The target is a putative transcriptional regulator of the XRE family from Xenorhabdus, possibly a single domain of it; proteins of this family typically bind DNA through a helix-turn-helix fold. The binder is an antibody Fv, a heavy-chain and a light-chain variable domain. The chosen site poses a mixed chemical problem. Target Ile17, Phe25 and Ile54 are greasy and want to be buried, while Thr46, Gln49, Arg50 and Glu27 are polar or charged and lose out if they are covered without a partner. A good binder has to satisfy both kinds of surface at once.

Target sequence: MSTMGSRITKERNRLNINQSTFETFIECPRNSLWRYEQDEIPLEGTHLQRLAAIGFDVAYILTGNRIQIMDISIEEQGIIEQYRAMTEASRLKLQKAGNSIAYGRNRESVRLK

Starting design, heavy chain then light chain: VH: EVQLVESGGGLVQPGGSLRLSCAASGFTVSSYWIHWVRQSPGKGLEWVARIYLADGTIRYADSVKGRFTISADTSKNTAYLQMNSLRAEDTAIYYCSRTPTPGLSGLAYWGQGTLVTVSS VL: DIQMTQSPILLSASVGDRVTITCRASQDIAFFLAWYQQRTNGSPRLLIYSENKLHSGVPSRFSGSRSGTDFTLTISSLQPEDIADYYCQQYLAYVWTFGAGTKVEIK

Folding the sequences together gives this model.
Amino acid sequence: MSTMGSRITKERNRLNINQSTFETFIECPRNSLWRYEQDEIPLEGTHLQRLAAIGFDVAYILTGNRIQIMDISIEEQGIIEQYRAMTEASRLKLQKAGNSIAYGRNRESVRLK
Amino acid sequence: EVQLVESGGGLVQPGGSLRLSCAASGFTVSSYWIHWVRQSPGKGLEWVARIYLADGTIRYADSVKGRFTISADTSKNTAYLQMNSLRAEDTAIYYCSRTPTPGLSGLAYWGQGTLVTVSS
Amino acid sequence: DIQMTQSPILLSASVGDRVTITCRASQDIAFFLAWYQQRTNGSPRLLIYSENKLHSGVPSRFSGSRSGTDFTLTISSLQPEDIADYYCQQYLAYVWTFGAGTKVEIK
């Protein structure tokens, strides 16, 4: 099970930031990075803000889970926007129709055998 | 819409003082690093100071340390640069600026600048 | 302080040319490098941050790269609206520093 400190190390390595560079950027004392990475002291909220601004995944550092931003196509986005504009009744009808289209193939496969 | 508007520039004698203002709209000055950057024909762009009100952190360039004071007033949503003991080399256009997010990175928002001229 | 040495000081090119501007840091700054454009009578405009990441709304003909402490801004096909001064800037250290600038003009 990873720790907050180990996840700081992983993010620093992913971004190819060495100890000296990290310490300079967050303005912590020289040779103090190991304290954060060994879970002796926590990063402060303002450290996390600075690191987030340069591409550290601070949600991962804090929770152990990465927030995945899904790549959706322009076509898929259009469908999502149409769905969001629908009434609840229309959404339910669309969900039922979509389920039938997406999964009805299994019934056809059984018939062919 | 994010906007920064500088004011308070003018002509001043060496040894004099000026106070610059950076009126912010579209965001809260206490939530972001606010920077002052100046530009002169001889020296180009020069970072001057930054403030982060959320934790009280203030940083100055060596050339202005002890003479300039950066501050902010959250009730007016305005940052300030108090400039004392002005010198000819302080003559520049002064910009206030902000990063895109809380934290330190590239300066994405800039005002139009205010001219400070220090001469006898 | 970290010195940022820009070259060339002046660059003359034709519309459609590939243009490169270089910036050398006096010490390792990793990817903590931004590029700015400044047109006549305008304020600086952020183009690139983190060495190679394009700021929102900046045309894709602009790109950034790094080799060690040498950074390059590239304009793949120069357009008339790209006439401006260009500055690099490091934001790793306590004191932020800019390059002296590169003026880009059309032949």

Residues are numbered sequentially along each chain, not by an antibody scheme. Structures and outcomes alike are computed: each effect comes from comparing how a structure prediction model rates the interfaces, and nothing has been measured.

In the starting design, the light chain covers the greasy part of the site with Phe31, Phe32 and Leu92. The heavy chain handles the polar part, with Arg50 and Arg59 facing target Glu27, and Tyr52 and Asp55 near target Thr46 and Gln49. Each round below compares a variant with the parent, the best design so far.

The opening round pairs two light-chain mutations, S50M in CDR-L2 and Y91F in CDR-L3. Together they are predicted to bind better, and the variant becomes the parent. Ser50 has no steady partner on the target, whereas Met50 rests against target Ile54, a match of greasy with greasy. Residue 91 touches target Phe25 and Ile54 only lightly, before and after. Heavy-chain Arg50 loses its salt bridge with target Glu27, yet the variant still comes out ahead. The two mutations cannot be credited separately.

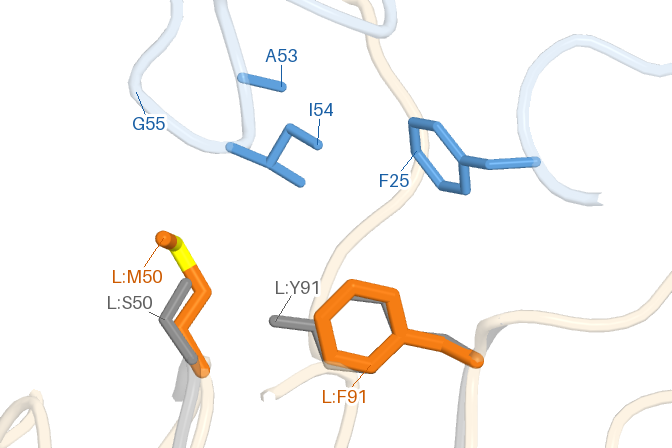
Light-chain S50M and Y91F beside target Phe25 and Ile54, with the old side chains in gray, the new ones in orange and the target's residues in blue. Throughout, dashed lines are the polar contacts of just the one model drawn; the text counts only contacts that most of the models share.

The next round combines heavy-chain G103R in CDR-H3 with light-chain A30V in CDR-L1. The pair is predicted to be badly damaging, and the parent stays. Gly103 lightly touches target Gln49, Arg50 and Ala53, and Ala30 grazes target Thr21; with both changed, the model no longer places the antibody with confidence. Arginine brings bulk and a positive charge close to target Arg50, which probably hurts, though the share due to A30V is unknown.

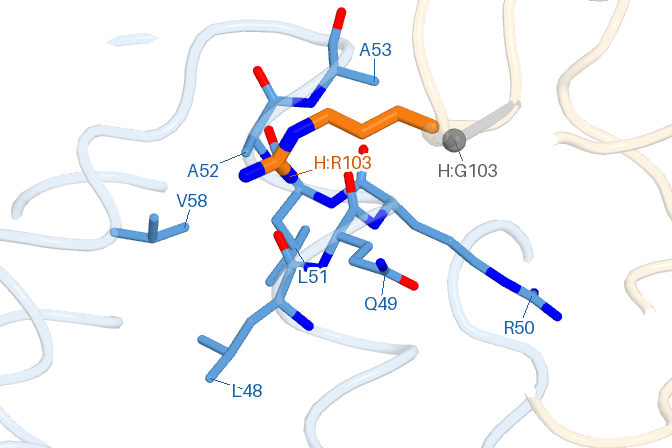
Heavy-chain G103R, laid onto the parent's pose, near target Gln49, Arg50 and Ala53.

Now two heavy-chain mutations arrive together: Y52T in CDR-H2 and P102L in CDR-H3. The modelled interaction gets weaker, and the parent is kept. Tyr52 hydrogen-bonds to target Gln49 and lies against it; Thr52 has no steady contact. Leu102 does press more firmly on Gln49 than Pro102 did, but that gain does not make up the difference. The smaller threonine probably falls short of the target, although the pairing leaves the blame unsettled.

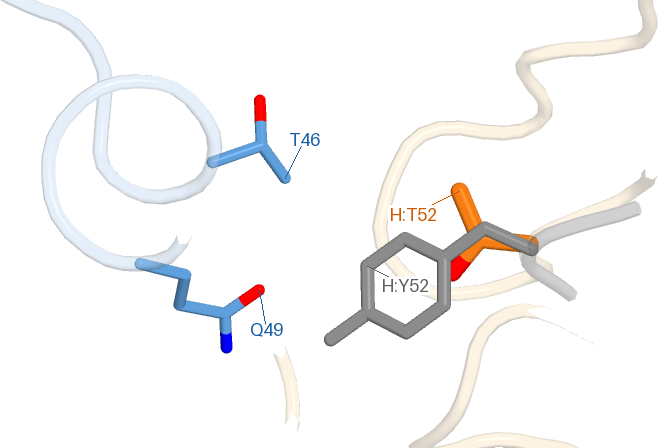
Heavy-chain Y52T near target Thr46 and Gln49.

Two CDR-H2 positions change in the following round, through heavy-chain R50S and Y52K. This variant is predicted to bind far worse and is set aside. In the parent, heavy-chain Arg50 sits loosely beside target Glu27, and Tyr52 keeps its hydrogen bond and packing with target Gln49. In the variant, the predicted arrangement is too uncertain to read contacts from. Removing one positive charge near Glu27 while adding another by Gln49 may upset the balance, but neither mutation is tested alone.

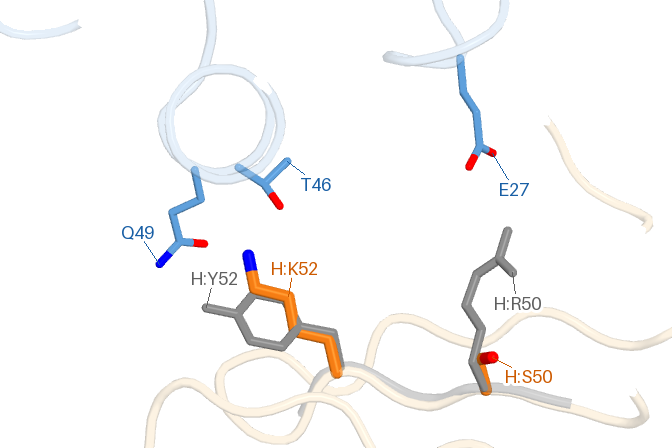
Heavy-chain R50S and Y52K, laid onto the parent's pose, near target Glu27, Thr46 and Gln49.

A single light-chain mutation follows, L92G in CDR-L3. It is predicted to be severely damaging, so the parent stands. Leu92 nestles against target Thr21, Thr24 and Phe25; glycine has no side chain to do so, and confidence in the binding pose disappears. As the only change, it can be held responsible: the likely cause is the lost greasy contact.

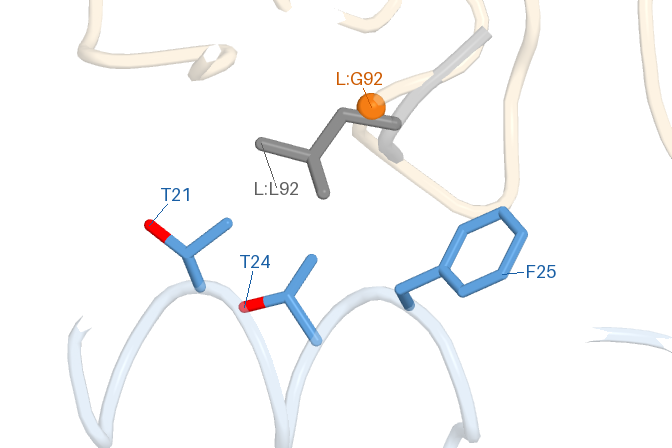
Light-chain L92G, laid onto the parent's pose, near target Thr21, Thr24 and Phe25.

Heavy-chain P102F in CDR-H3 is next, also alone. It is predicted to bind worse, and the parent does not change. The contacts by themselves would suggest otherwise: Phe102 packs against target Gln49, which Pro102 only grazes, and heavy-chain Arg50 regains its salt bridge with target Glu27. One plausible reading is that a large aromatic ring gains little from a polar glutamine.

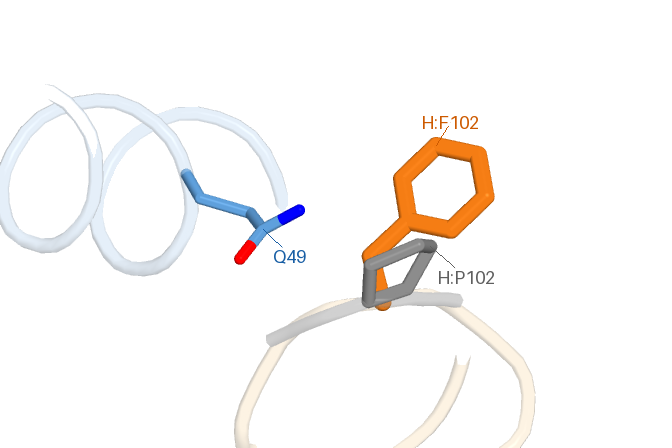
Heavy-chain P102F near target Gln49.

In CDR-H1, the heavy-chain mutation W33Y is tried by itself. It is predicted to be advantageous and becomes the new parent. Trp33 makes only slight contact with target Arg50, while Tyr33 forms a hydrogen bond with it. Heavy-chain Arg59 also no longer sits uncomfortably close to that same target arginine. The likely benefit is a polar partner for a charged residue that had lacked one.

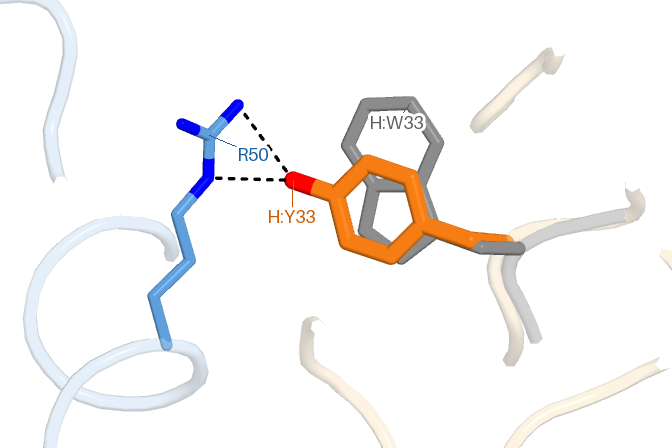
Heavy-chain W33Y near target Arg50.

Two CDR-L1 mutations on the light chain come together, D28M and F32T. The modelled interaction gets much weaker, and the parent remains. Asp28 merely brushes target Asn18, but Phe32 is buried among target Ile17, Thr21, Phe25 and Ile54. The variant has no reliable pose. Swapping a large aromatic for a small, polar threonine in greasy surroundings is the likelier problem, though D28M may contribute.

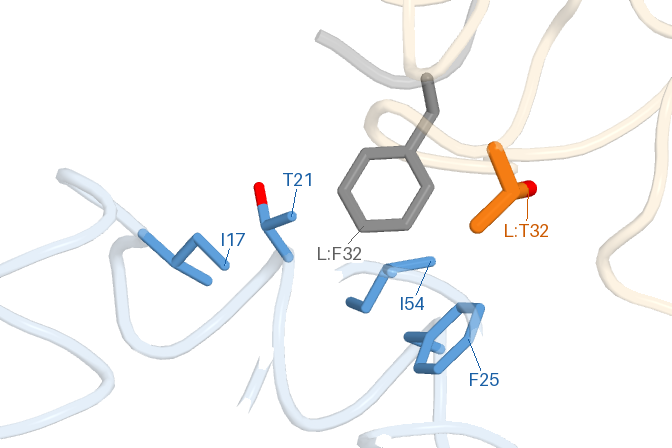
Light-chain F32T near target Ile17, Thr21, Phe25 and Ile54.

This round joins heavy-chain G103S in CDR-H3 to light-chain L92M in CDR-L3. The pair is predicted to be strongly damaging, leaving the parent in place. Gly103 lies lightly against target Gln49, Arg50 and Ala53, and Leu92 packs on target Thr21, Thr24 and Phe25; neither replacement can be placed with confidence. Methionine is greasy too, so polarity cannot explain its part, and the contacts do not show which mutation does the harm.

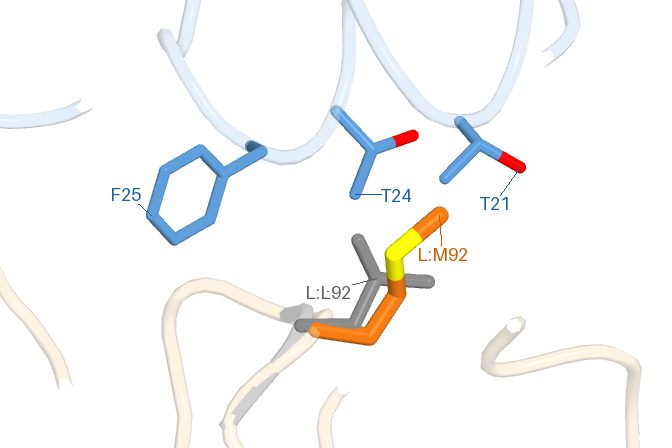
Light-chain L92M, laid onto the parent's pose, near target Thr21, Thr24 and Phe25.

Light-chain F91K in CDR-L3 is tested alone. It is predicted to bind far worse, and the parent is retained. Phe91 packs on target Phe25, and with lysine there the model loses its confident pose. A positive charge facing a greasy aromatic residue probably pays a cost that nothing nearby repays.

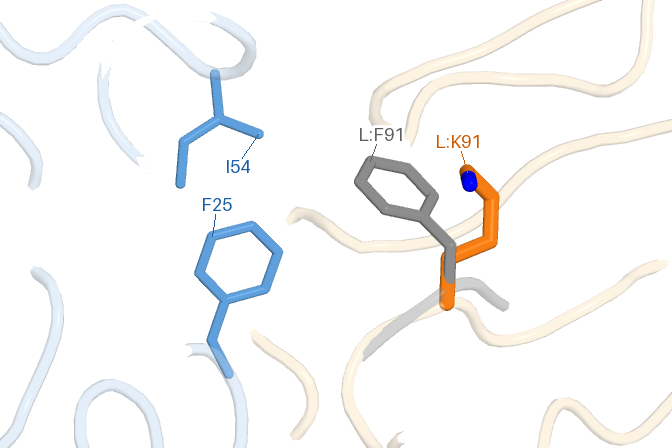
Light-chain F91K near target Phe25 and Ile54.

Two heavy-chain CDR-H2 mutations now go in together, Y52L and D55Y. The pair is predicted to be highly damaging, and the parent holds. Tyr52 packs on target Thr46 and hydrogen-bonds to target Gln49, while Leu52 only skims Gln49. Asp55 both hydrogen-bonds to and packs on Thr46; Tyr55 keeps the packing alone. Losing polar contacts on a polar patch is a reasonable explanation, but this round cannot say which loss matters more.

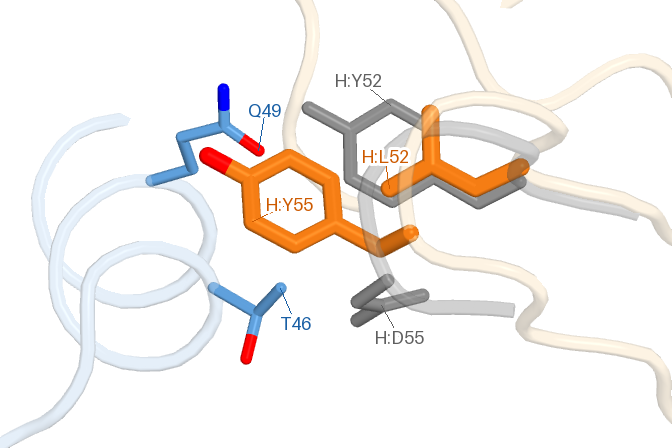
Heavy-chain Y52L and D55Y near target Thr46 and Gln49.

Heavy-chain P102W returns to CDR-H3 as a lone mutation. It is predicted to bind worse, and the parent is unchanged. Proline and tryptophan both pack on target Gln49, so the larger side chain gains no new kind of contact. Meanwhile, heavy-chain Arg59 again ends up near target Arg50, where like charges repel, which may account for some of the loss.

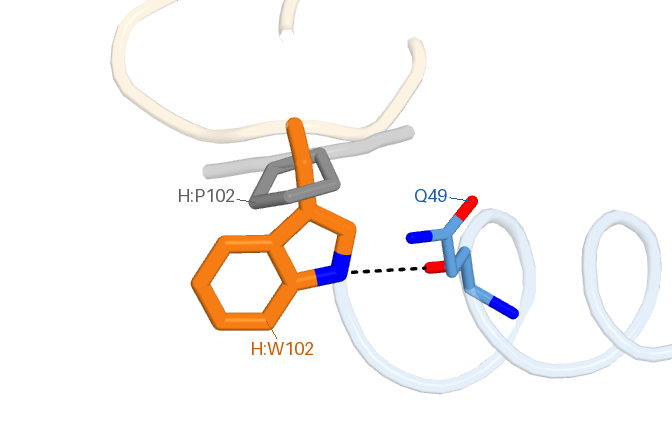
Heavy-chain P102W near target Gln49.

Y52L reappears on the heavy chain, this time with light-chain Y94P in CDR-L3. Together they are predicted to be advantageous, and the variant is carried forward as the parent. Leu52 gives up the hydrogen bond to target Gln49 but keeps its packing on target Thr46. Pro94 packs on target Glu27, which Tyr94 hardly reached. The gain belongs to the pair, but it does show that leucine at heavy-chain position 52 can sit in a strong design, which casts more suspicion on D55Y in the earlier combination.

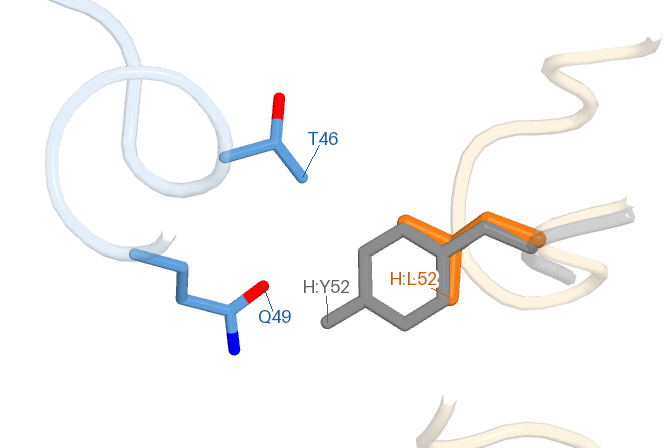
Heavy-chain Y52L near target Thr46 and Gln49.

The light chain next takes F32Y in CDR-L1 and M50L in CDR-L2. The pair is predicted to bind far worse, so the parent stays. Phe32 packs on target Thr21, Phe25 and Ile54, and Met50 on Ile54; the variant yields no trustworthy pose. Tyrosine's added hydroxyl may sit badly in such greasy company, while leucine in place of methionine is a mild change whose effect is not isolated.

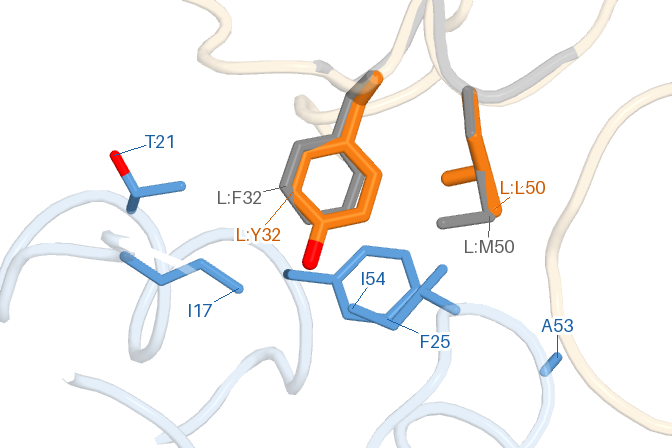
Light-chain F32Y and M50L, laid onto the parent's pose, near target Thr21, Phe25 and Ile54.

Light-chain L92Q then alters CDR-L3 on its own. It is predicted to be severely damaging, and the parent survives. Leu92 still packs on target Thr21, Thr24 and Phe25, and the model cannot settle on a pose with glutamine instead. Glutamine is comparable in size to leucine but polar, so the loss of greasy character is the probable reason.

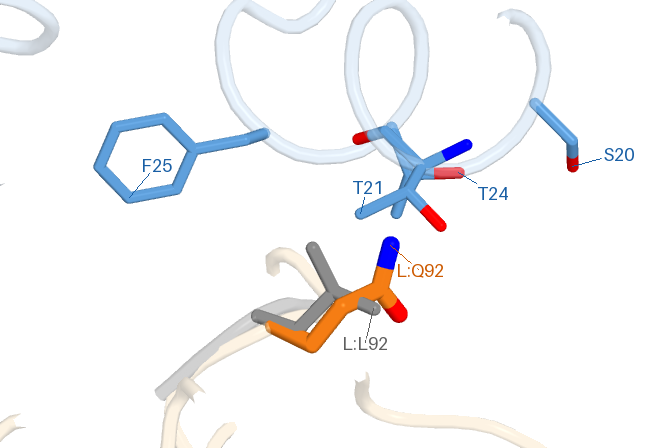
Light-chain L92Q, laid onto the parent's pose, near target Thr21, Thr24 and Phe25.

Heavy-chain D55E in CDR-H2 is paired with light-chain F91Y in CDR-L3, which restores the starting residue. The modelled interaction gets much weaker, and the parent is kept. Glu55 still packs on target Thr46 but loses the hydrogen bond Asp55 makes, even though the charge is the same; the longer side chain may fit less well. Tyr91 keeps only a light touch on target Phe25, and heavy-chain Pro102 loses its packing on target Gln49. The two mutations remain entangled.

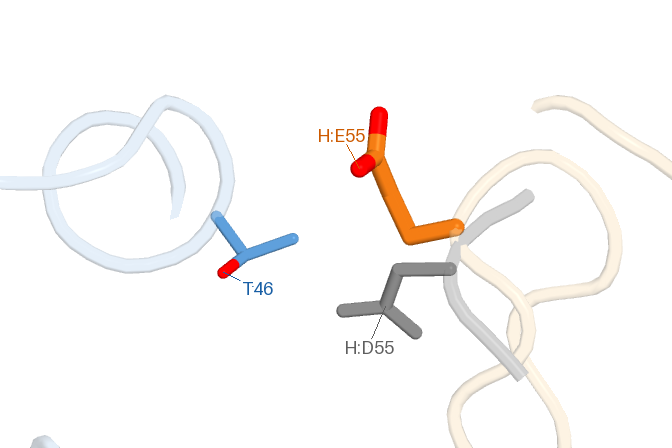
Heavy-chain D55E near target Thr46.

The best design overall is therefore the parent that emerged from joining Y52L with Y94P. It also carries S50M, Y91F and W33Y, and is predicted to bind far better than the starting design.

Final design, heavy chain then light chain: VH: EVQLVESGGGLVQPGGSLRLSCAASGFTVSSYYIHWVRQSPGKGLEWVARILLADGTIRYADSVKGRFTISADTSKNTAYLQMNSLRAEDTAIYYCSRTPTPGLSGLAYWGQGTLVTVSS VL: DIQMTQSPILLSASVGDRVTITCRASQDIAFFLAWYQQRTNGSPRLLIYMENKLHSGVPSRFSGSRSGTDFTLTISSLQPEDIADYYCQQFLAPVWTFGAGTKVEIK

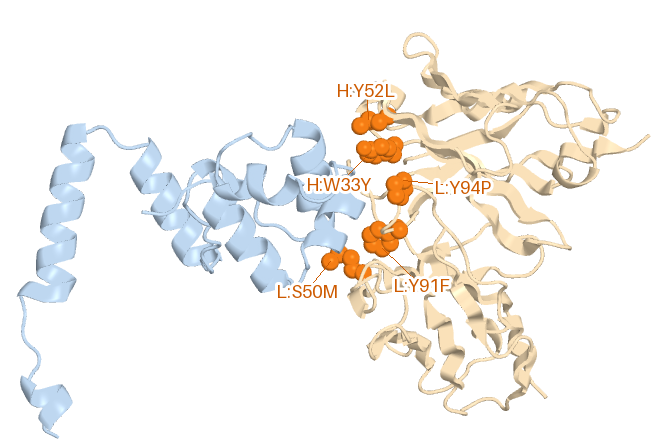
The whole final complex, with the target in pale blue, the binder in pale orange and the side chains that differ from the start shown as orange spheres.

What this target seems to want is a greasy light chain beside a polar, well-fitted heavy chain. The clearest lesson is at light-chain position 92, where the predictions favor leucine against target Thr21, Thr24 and Phe25: glycine and glutamine each fail alone, and methionine fails in company. Light-chain position 32 appears to want phenylalanine, since threonine and tyrosine both do badly, though always alongside another mutation. Position 91 should stay free of positive charge, and phenylalanine suits it, though its edge over tyrosine is never isolated. Methionine at position 50 and proline at position 94 belong to successful pairs, so they are promising rather than proven.

On the heavy chain, the predictions favor tyrosine at position 33 to meet target Arg50, and this is a single-mutation result. Aspartate at position 55 looks worth keeping for its hydrogen bond to target Thr46, as both tyrosine and glutamate lose that bond in failed pairs. Proline at position 102 is preferred over phenylalanine and tryptophan, so extra bulk against target Gln49 is best avoided. Glycine at position 103 is the cautious choice, because arginine and serine there appear only in failed pairs. Position 52 accepts leucine in the best design, while threonine and lysine occur only in losing combinations. Arg59 supplies a salt bridge to target Glu27, but it was never varied, so its importance is an inference from charge alone. More contact is not automatically better here: the predictions reward side chains whose character matches the surface they meet.